Researcher: The target is a PTS EIIA type-2 domain-containing protein from Paenibacillus larvae: MDLREFIDTDLINLELGTKTKEDTIDALASLMVEKGYVHEKEDYVHEVLEREKRGLTGIGQSIAIPHGKSASVTRTCIAIGRTANDLEWEAPDQRPVRIVLLFAVEEKHQNTTHLRLLAAIASALADEELCRGLLTATTKEKVISLFQDKQFEK

The starting design is a 66-residue minibinder: NEEEEEYALDQIILKFIFKFREALRKGLDVTKEEIRRIIPAKGTFSPELRELLVEELYVYFDRRRQ

Modelled complex:
Amino acid sequence: MDLREFIDTDLINLELGTKTKEDTIDALASLMVEKGYVHEKEDYVHEVLEREKRGLTGIGQSIAIPHGKSASVTRTCIAIGRTANDLEWEAPDQRPVRIVLLFAVEEKHQNTTHLRLLAAIASALADEELCRGLLTATTKEKVISLFQDKQFEK
Amino acid sequence: NEEEEEYALDQIILKFIFKFREALRKGLDVTKEEIRRIIPAKGTFSPELRELLVEELYVYFDRRRQ
């Protein structure tokens, strides 16, 4: 699975001014709505925040991967945000978060596509050089390029 | 219950990220059997989806290690 199929430069914001988990998720979801990936923001954001109460989405290295499925998701996608502010976010290394990858998954593709997407992202984010690149990238194109060569089938 | 399955998947993915980071740092291999032990055999995935996940995670890890 090539993660770059799900990452759109229109869904990347490297200079978010948000200060909380909730505001950051809302800002990224607004990008998804503006670009037609999600058609009802409040329903989708509610699902993501409910999952945040039940799970740990901080993965260390100042990165979090909040996600949700919703009937409001028109097209599976990943929004990527970097904040100037340290976000309080539950993470195993207890470090604040500055990079947020918000995943939106169509309900009808739940079992196989969702699983393969999360497997691909787990492998990518195990690479600490990639994680450092997310913190330092200066362009949206550089961010997308960090995910090159992540396909299962070659 | 789909909510419980999604929660379990989140925990599995987190365990893989940290397992793979440690292995990459130390130059160690991670076997398919080790990956299987992280994924519960029942109540989360069909056996077919479980093996698909094991194979895909192994291939991704092996490519990065090399």

Where does it sit?

Modeller: Its first helix runs from a charged patch around target Arg51 and Lys69, past Ile59, to Glu128. Its third helix lies along the target helix bearing Leu115, Ala119 and Ser123. All structures and outcomes here are computed, and nothing is measured.

Researcher: What's the verdict on D10M?

Modeller: Favourable: predicted binding improves, making this the incumbent. Asp10, in the first helix, forms a salt bridge with target Arg51 and a hydrogen bond with His67. Methionine instead rests against Ile65 and His67, suggesting that this spot rewards nonpolar contact more than charge pairing.

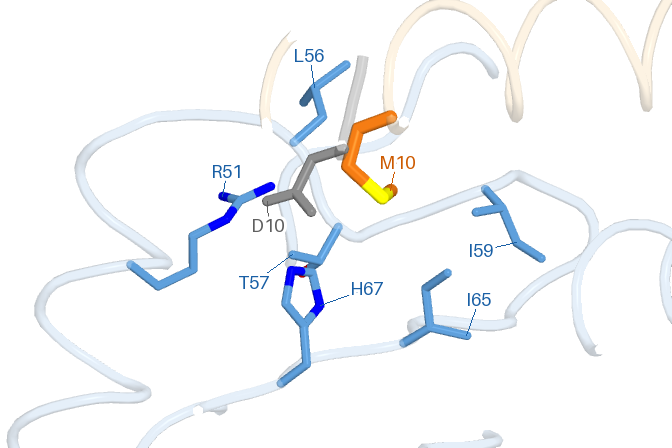
D10M near target Arg51, Ile65 and His67, with the old side chain gray, the new one orange and target residues blue. Each close-up shows one of several predicted models, with close polar atoms joined by dashes; the text counts only contacts that most of the models share.

Researcher: If the binder carried L53I+L57A, would binding get stronger?

Modeller: No, it is predicted to weaken, so the incumbent stays. In the third helix, Ile53 still meets target Leu115, but Ala57 loses leucine's contact with Ala119. Shortening that side chain may leave a gap, though either mutation could be responsible.

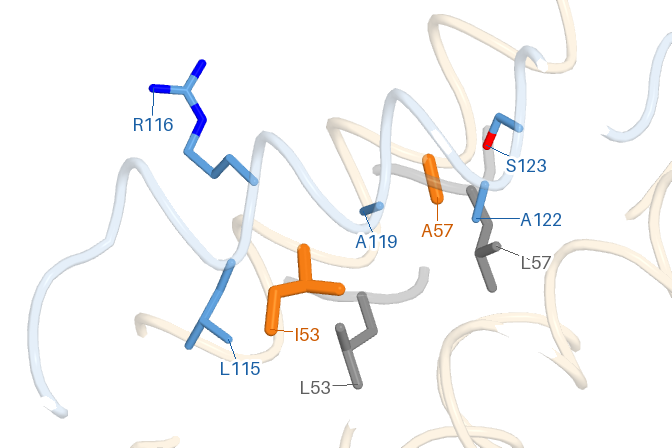
L53I+L57A beside target Leu115, Ala119 and Ser123.

Researcher: Quick sanity check on E3K+I13V: gain, loss, or wash?

Modeller: A large predicted gain, and both carry forward. Early in the first helix, Glu3 lies against target Arg54, whereas Lys3 forms salt bridges with Glu47 and Glu107. Binder Glu4 now pairs with Arg54. Val13 keeps isoleucine's contacts with target Leu118 and Ala122. Better charge matching is plausible, but neither mutation is tried alone.

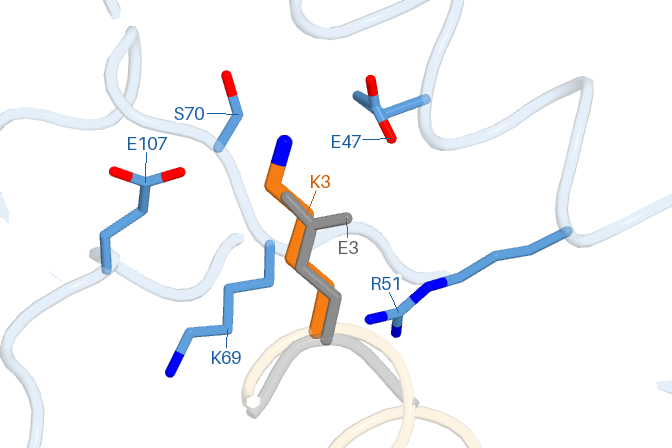
E3K near target Glu47 and Glu107, with the old binder laid onto the new pose.

Researcher: Rate F18Y+Y60W as a modification.

Modeller: Very harmful, the model predicts, so both are dropped. Tyr18 keeps phenylalanine's contact with target Pro92 and adds a hydrogen bond to Ile59's backbone. In the third helix, Trp60 loses tyrosine's hydrogen bond to target Met1 and its contacts with Arg116 and Ala119. Binder Lys3 also loses its salt bridges, so the added bulk may shift the whole binder.

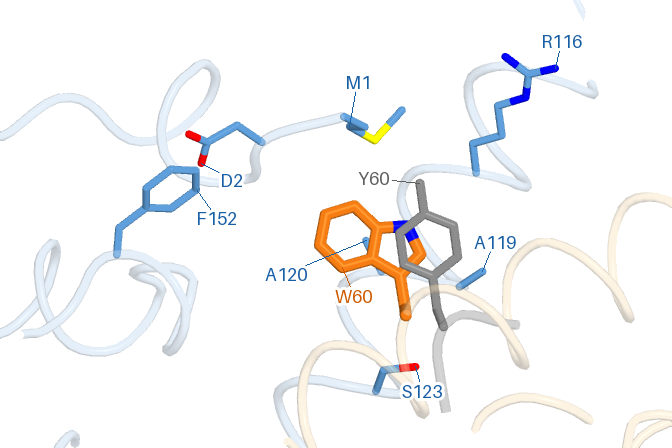
Y60W among target Met1, Asp2, Arg116 and Ala120.

Researcher: How does R21V alter the interaction?

Modeller: The predicted interaction is greatly diminished, and the model cannot place the binder reliably. Arg21, late in the first helix, hydrogen-bonds to the backbones of target Ile59 and Leu125 and lies against Gln61 and Glu128. Valine has neither the reach nor the donor groups, which probably costs an anchor. Arginine stays.

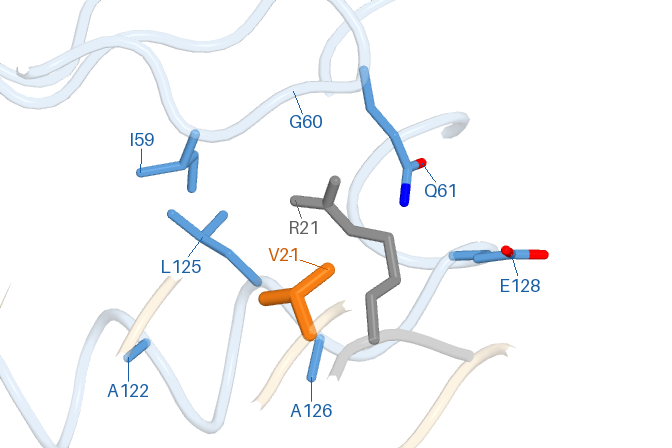
R21V near target Ile59, Gln61, Leu125 and Glu128.

Researcher: Relative to the incumbent, is L53F+Y60S tighter or looser?

Modeller: Tighter in the prediction, and it takes over. Leu53 only grazes target Leu115, while phenylalanine reaches both Leu115 and Leu118. Ser60 gives up tyrosine's bond to Met1 but hydrogen-bonds to Ser123 and the backbone of Ala119. Binder Tyr7 also gains bonds to target Glu47 and Lys69. The third helix may seat better, though the credit cannot be divided.

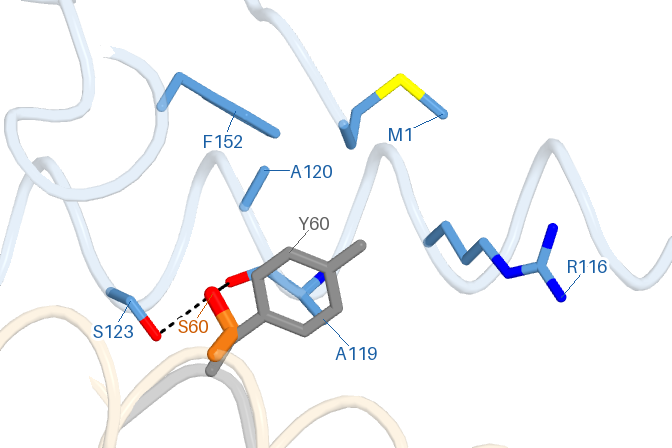
Y60S beside target Met1, Ala119 and Ser123.

Researcher: What's the verdict on E2D+Q66L?

Modeller: Neutral: predicted binding is about the same, and neither is kept. At the binder's start, Asp2 only brushes target Lys69, much like glutamate. Terminal residue 66 has no lasting target contact either way, so both seem peripheral.

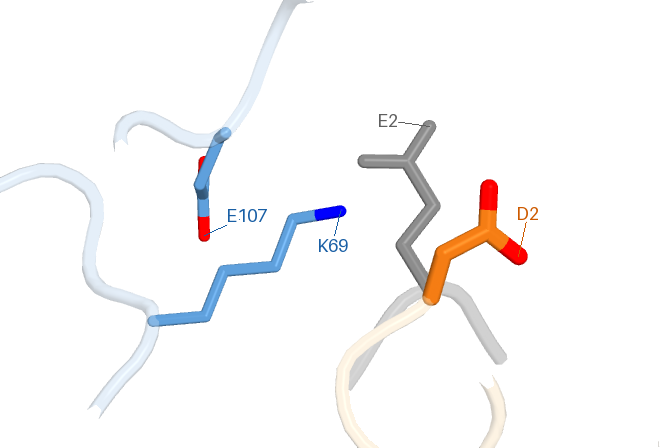
E2D near target Lys69 and Glu107.

Researcher: Would L52I+S60E strengthen binding?

Modeller: No, it is expected to stay about level, so the incumbent holds. Ile52 keeps target Leu115 but loses Thr112. Glu60 trades serine's bond to Ala119 for one to Met1's backbone, while binder Glu56 loses its salt bridge with Arg116. These third-helix changes may offset one another.

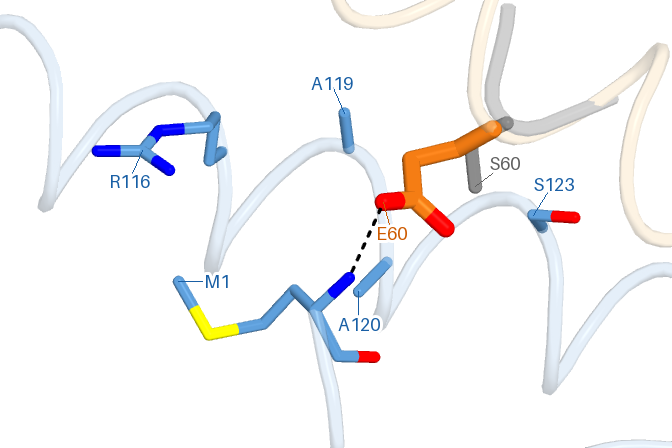
S60E among target Met1, Ala119, Ala120 and Ser123.

Researcher: I17E+R63Y: gain, loss, or wash?

Modeller: A large predicted loss, with no dependable placement, and both are discarded. Ile17, midway along the first helix, nestles against target Ile59, Ala122 and Leu125. Arg63, in the third, merely skims Met1 and Phe152. Burying a charge in a nonpolar patch is the likelier cause, though the pair leaves that unproven.

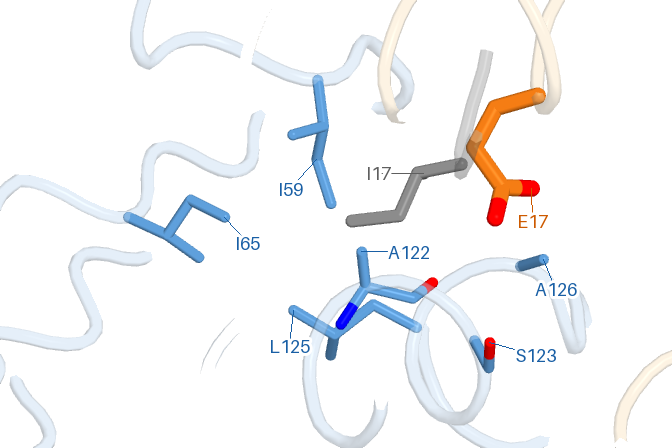
I17E facing target Ile59, Ala122 and Leu125.

Researcher: How would you rate Y7H+R63K?

Modeller: Neutral, most likely, with no change of incumbent. Tyr7 hydrogen-bonds to target Glu47 and Lys69's backbone, while the smaller histidine rests against Arg51 and Arg54. A new salt bridge from binder Glu4 to Arg51 might compensate. Lys63 loses only arginine's faint contacts.

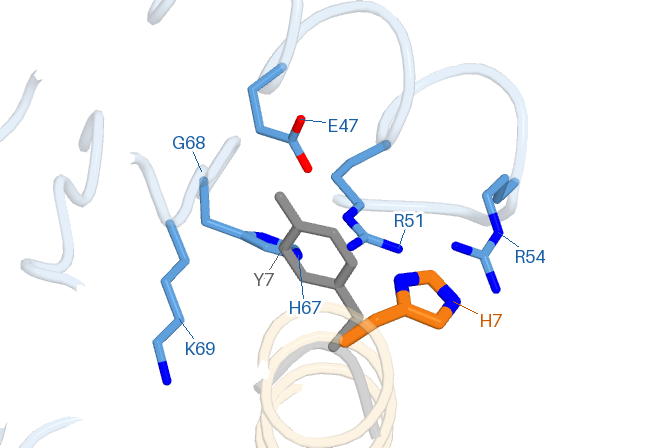
Y7H among target Glu47, Arg51, Arg54 and Lys69.

Researcher: State how Q11M alters the interaction.

Modeller: It leaves the modelled interaction essentially unaltered and isn't kept. Both side chains at this first-helix position just graze target Arg51, so methionine apparently finds little to bury itself against.

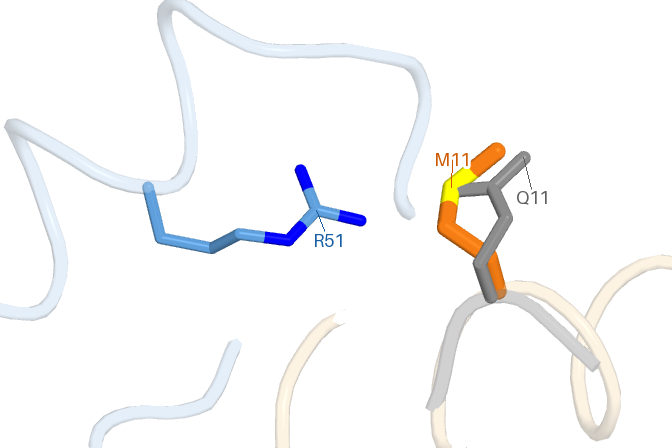
Q11M beside target Arg51.

Researcher: Is E6Q tighter or looser than the incumbent?

Modeller: Neither: predicted affinity about matches, and Glu6 stays. Glutamine keeps the first helix's contacts with target Lys69 and Val105 and the hydrogen bond to His114, adding another to Gln110. The negative charge seems dispensable here.

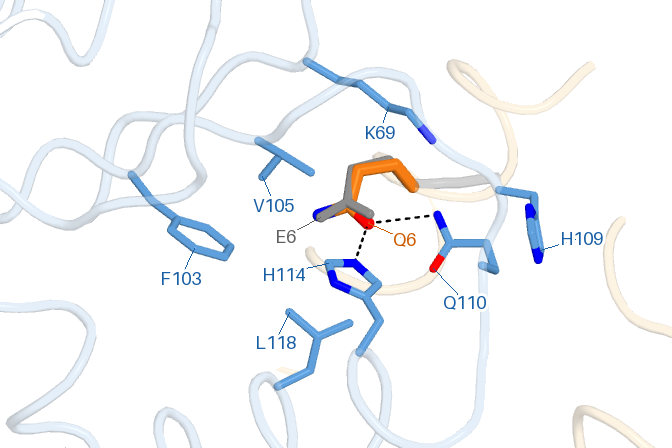
E6Q near target Lys69, Val105, Gln110 and His114.

Researcher: And the verdict on E2S?

Modeller: Neutral for predicted binding, so it isn't adopted. Glu2 hardly reaches target Lys69 and Glu107, and serine only skims Lys69. Like aspartate earlier, it suggests a tolerant position.

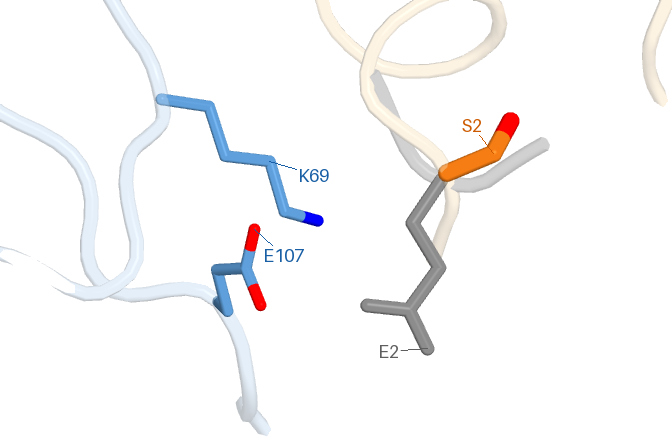
E2S near target Lys69 and Glu107.

Researcher: If the binder carried Y7H alone, would binding get stronger?

Modeller: No, the prediction stays about the same, and tyrosine remains. Histidine again swaps the bonds to target Glu47 and Lys69 for contact with Arg51 and Arg54. No gain appears elsewhere this round, so tyrosine's hydrogen bonds seem less important than they look.

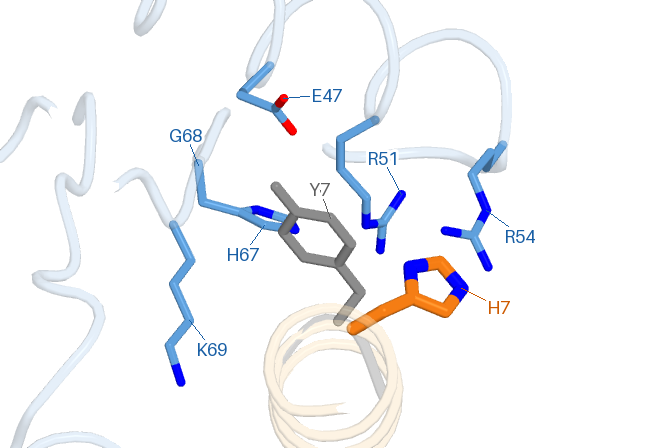
Y7H alone, near target Glu47, Arg51, Arg54 and Lys69.

Researcher: Quick check on F16T+L57I: gain, loss, or wash?

Modeller: A heavy predicted loss, and the incumbent stands. Thr16 in the first helix still touches target Ala122, and Ile57 in the third still touches Ala119. Binder Tyr7 loses Glu47, His67 and Gly68, but so does the neutral Y7H, so the contacts don't explain the drop.

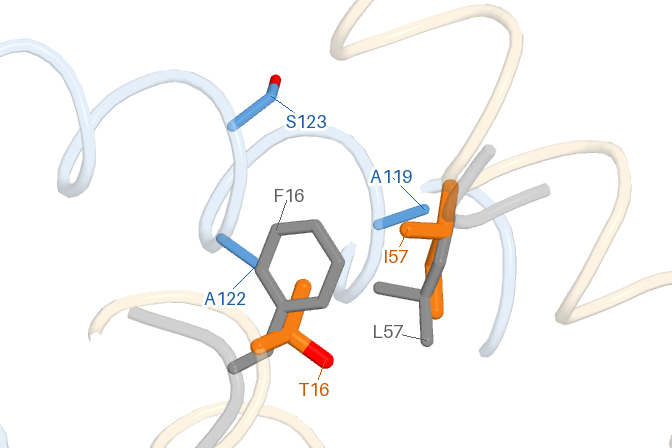
F16T+L57I beside target Ala119, Ala122 and Ser123.

Researcher: Rate V13I+R21I.

Modeller: Very harmful in the model, which finds no trustworthy binding position, so neither is kept. Ile13 restores the starting residue opposite target Leu118 and Ala122. Ile21 cannot make arginine's hydrogen bonds to the Ile59 and Leu125 backbones. Given R21V, losing arginine is probably enough to explain this.

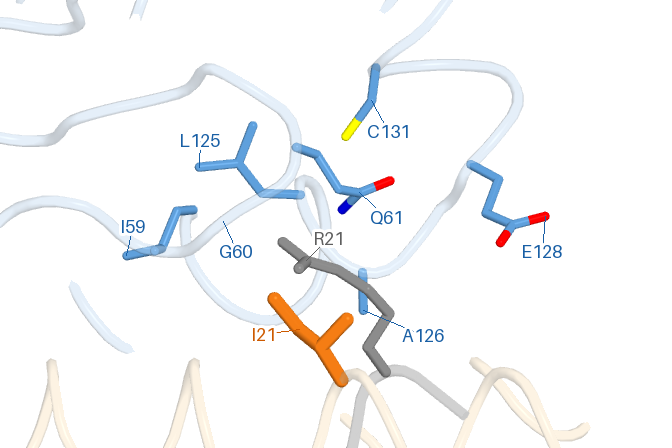
R21I near target Ile59, Gln61, Leu125 and Glu128.

Researcher: What does E2S+Y7H do to the interaction?

Modeller: The predicted interaction is about unaltered, as with each alone, and the incumbent holds. Ser2 remains marginal, and His7 again moves to target Arg51 and Arg54. Binder Lys3 and Glu4 gain salt bridges with Glu107 and Arg51 respectively, without evident benefit.

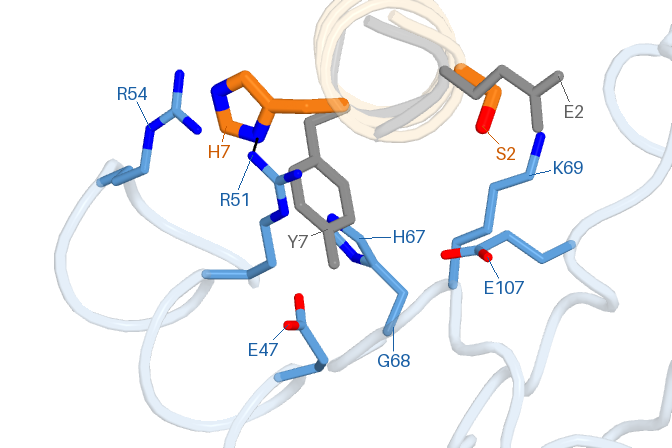
E2S+Y7H near target Arg51, Arg54, Lys69 and Glu107.

Researcher: Which design is best overall?

Modeller: The one from round six, carrying E3K+D10M+I13V+L53F+Y60S. Its interface is modelled with confidence, and it is predicted to bind far better than the start: NEKEEEYALMQIVLKFIFKFREALRKGLDVTKEEIRRIIPAKGTFSPELRELFVEELYVSFDRRRQ

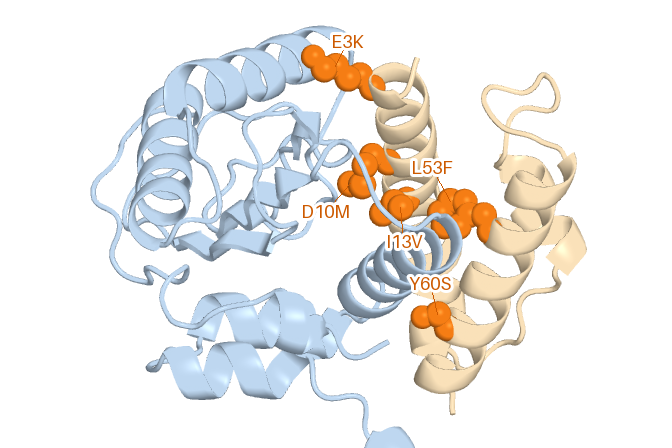
The final complex, with the target pale blue, the binder pale orange and side chains that differ from the start as orange spheres.

Researcher: So what does this target want from a binder?

Modeller: The predictions favour a nonpolar middle with polar anchors around it. The firmest evidence is for binder Arg21, reaching the target backbone at Ile59 and Leu125, and for methionine over aspartate at position 10, beside target His67 and Phe103.

Paired mutations give softer support to Lys3 facing target Glu47, Val13 and Ile17 around Ala122, Phe53 over Leu115 and Leu118, and a polar residue smaller than tyrosine at position 60, near Ser123. Binder positions 2, 6, 7, 11 and 66 tolerate the substitutions tried.

The predictions argue against short nonpolar replacements for Arg21 and, less certainly, against a charge at 17, tryptophan at 60, or disturbing binder Phe16, Phe18 and Leu57. Extra hydrogen bonds or salt bridges at the rim do not by themselves promise a better design.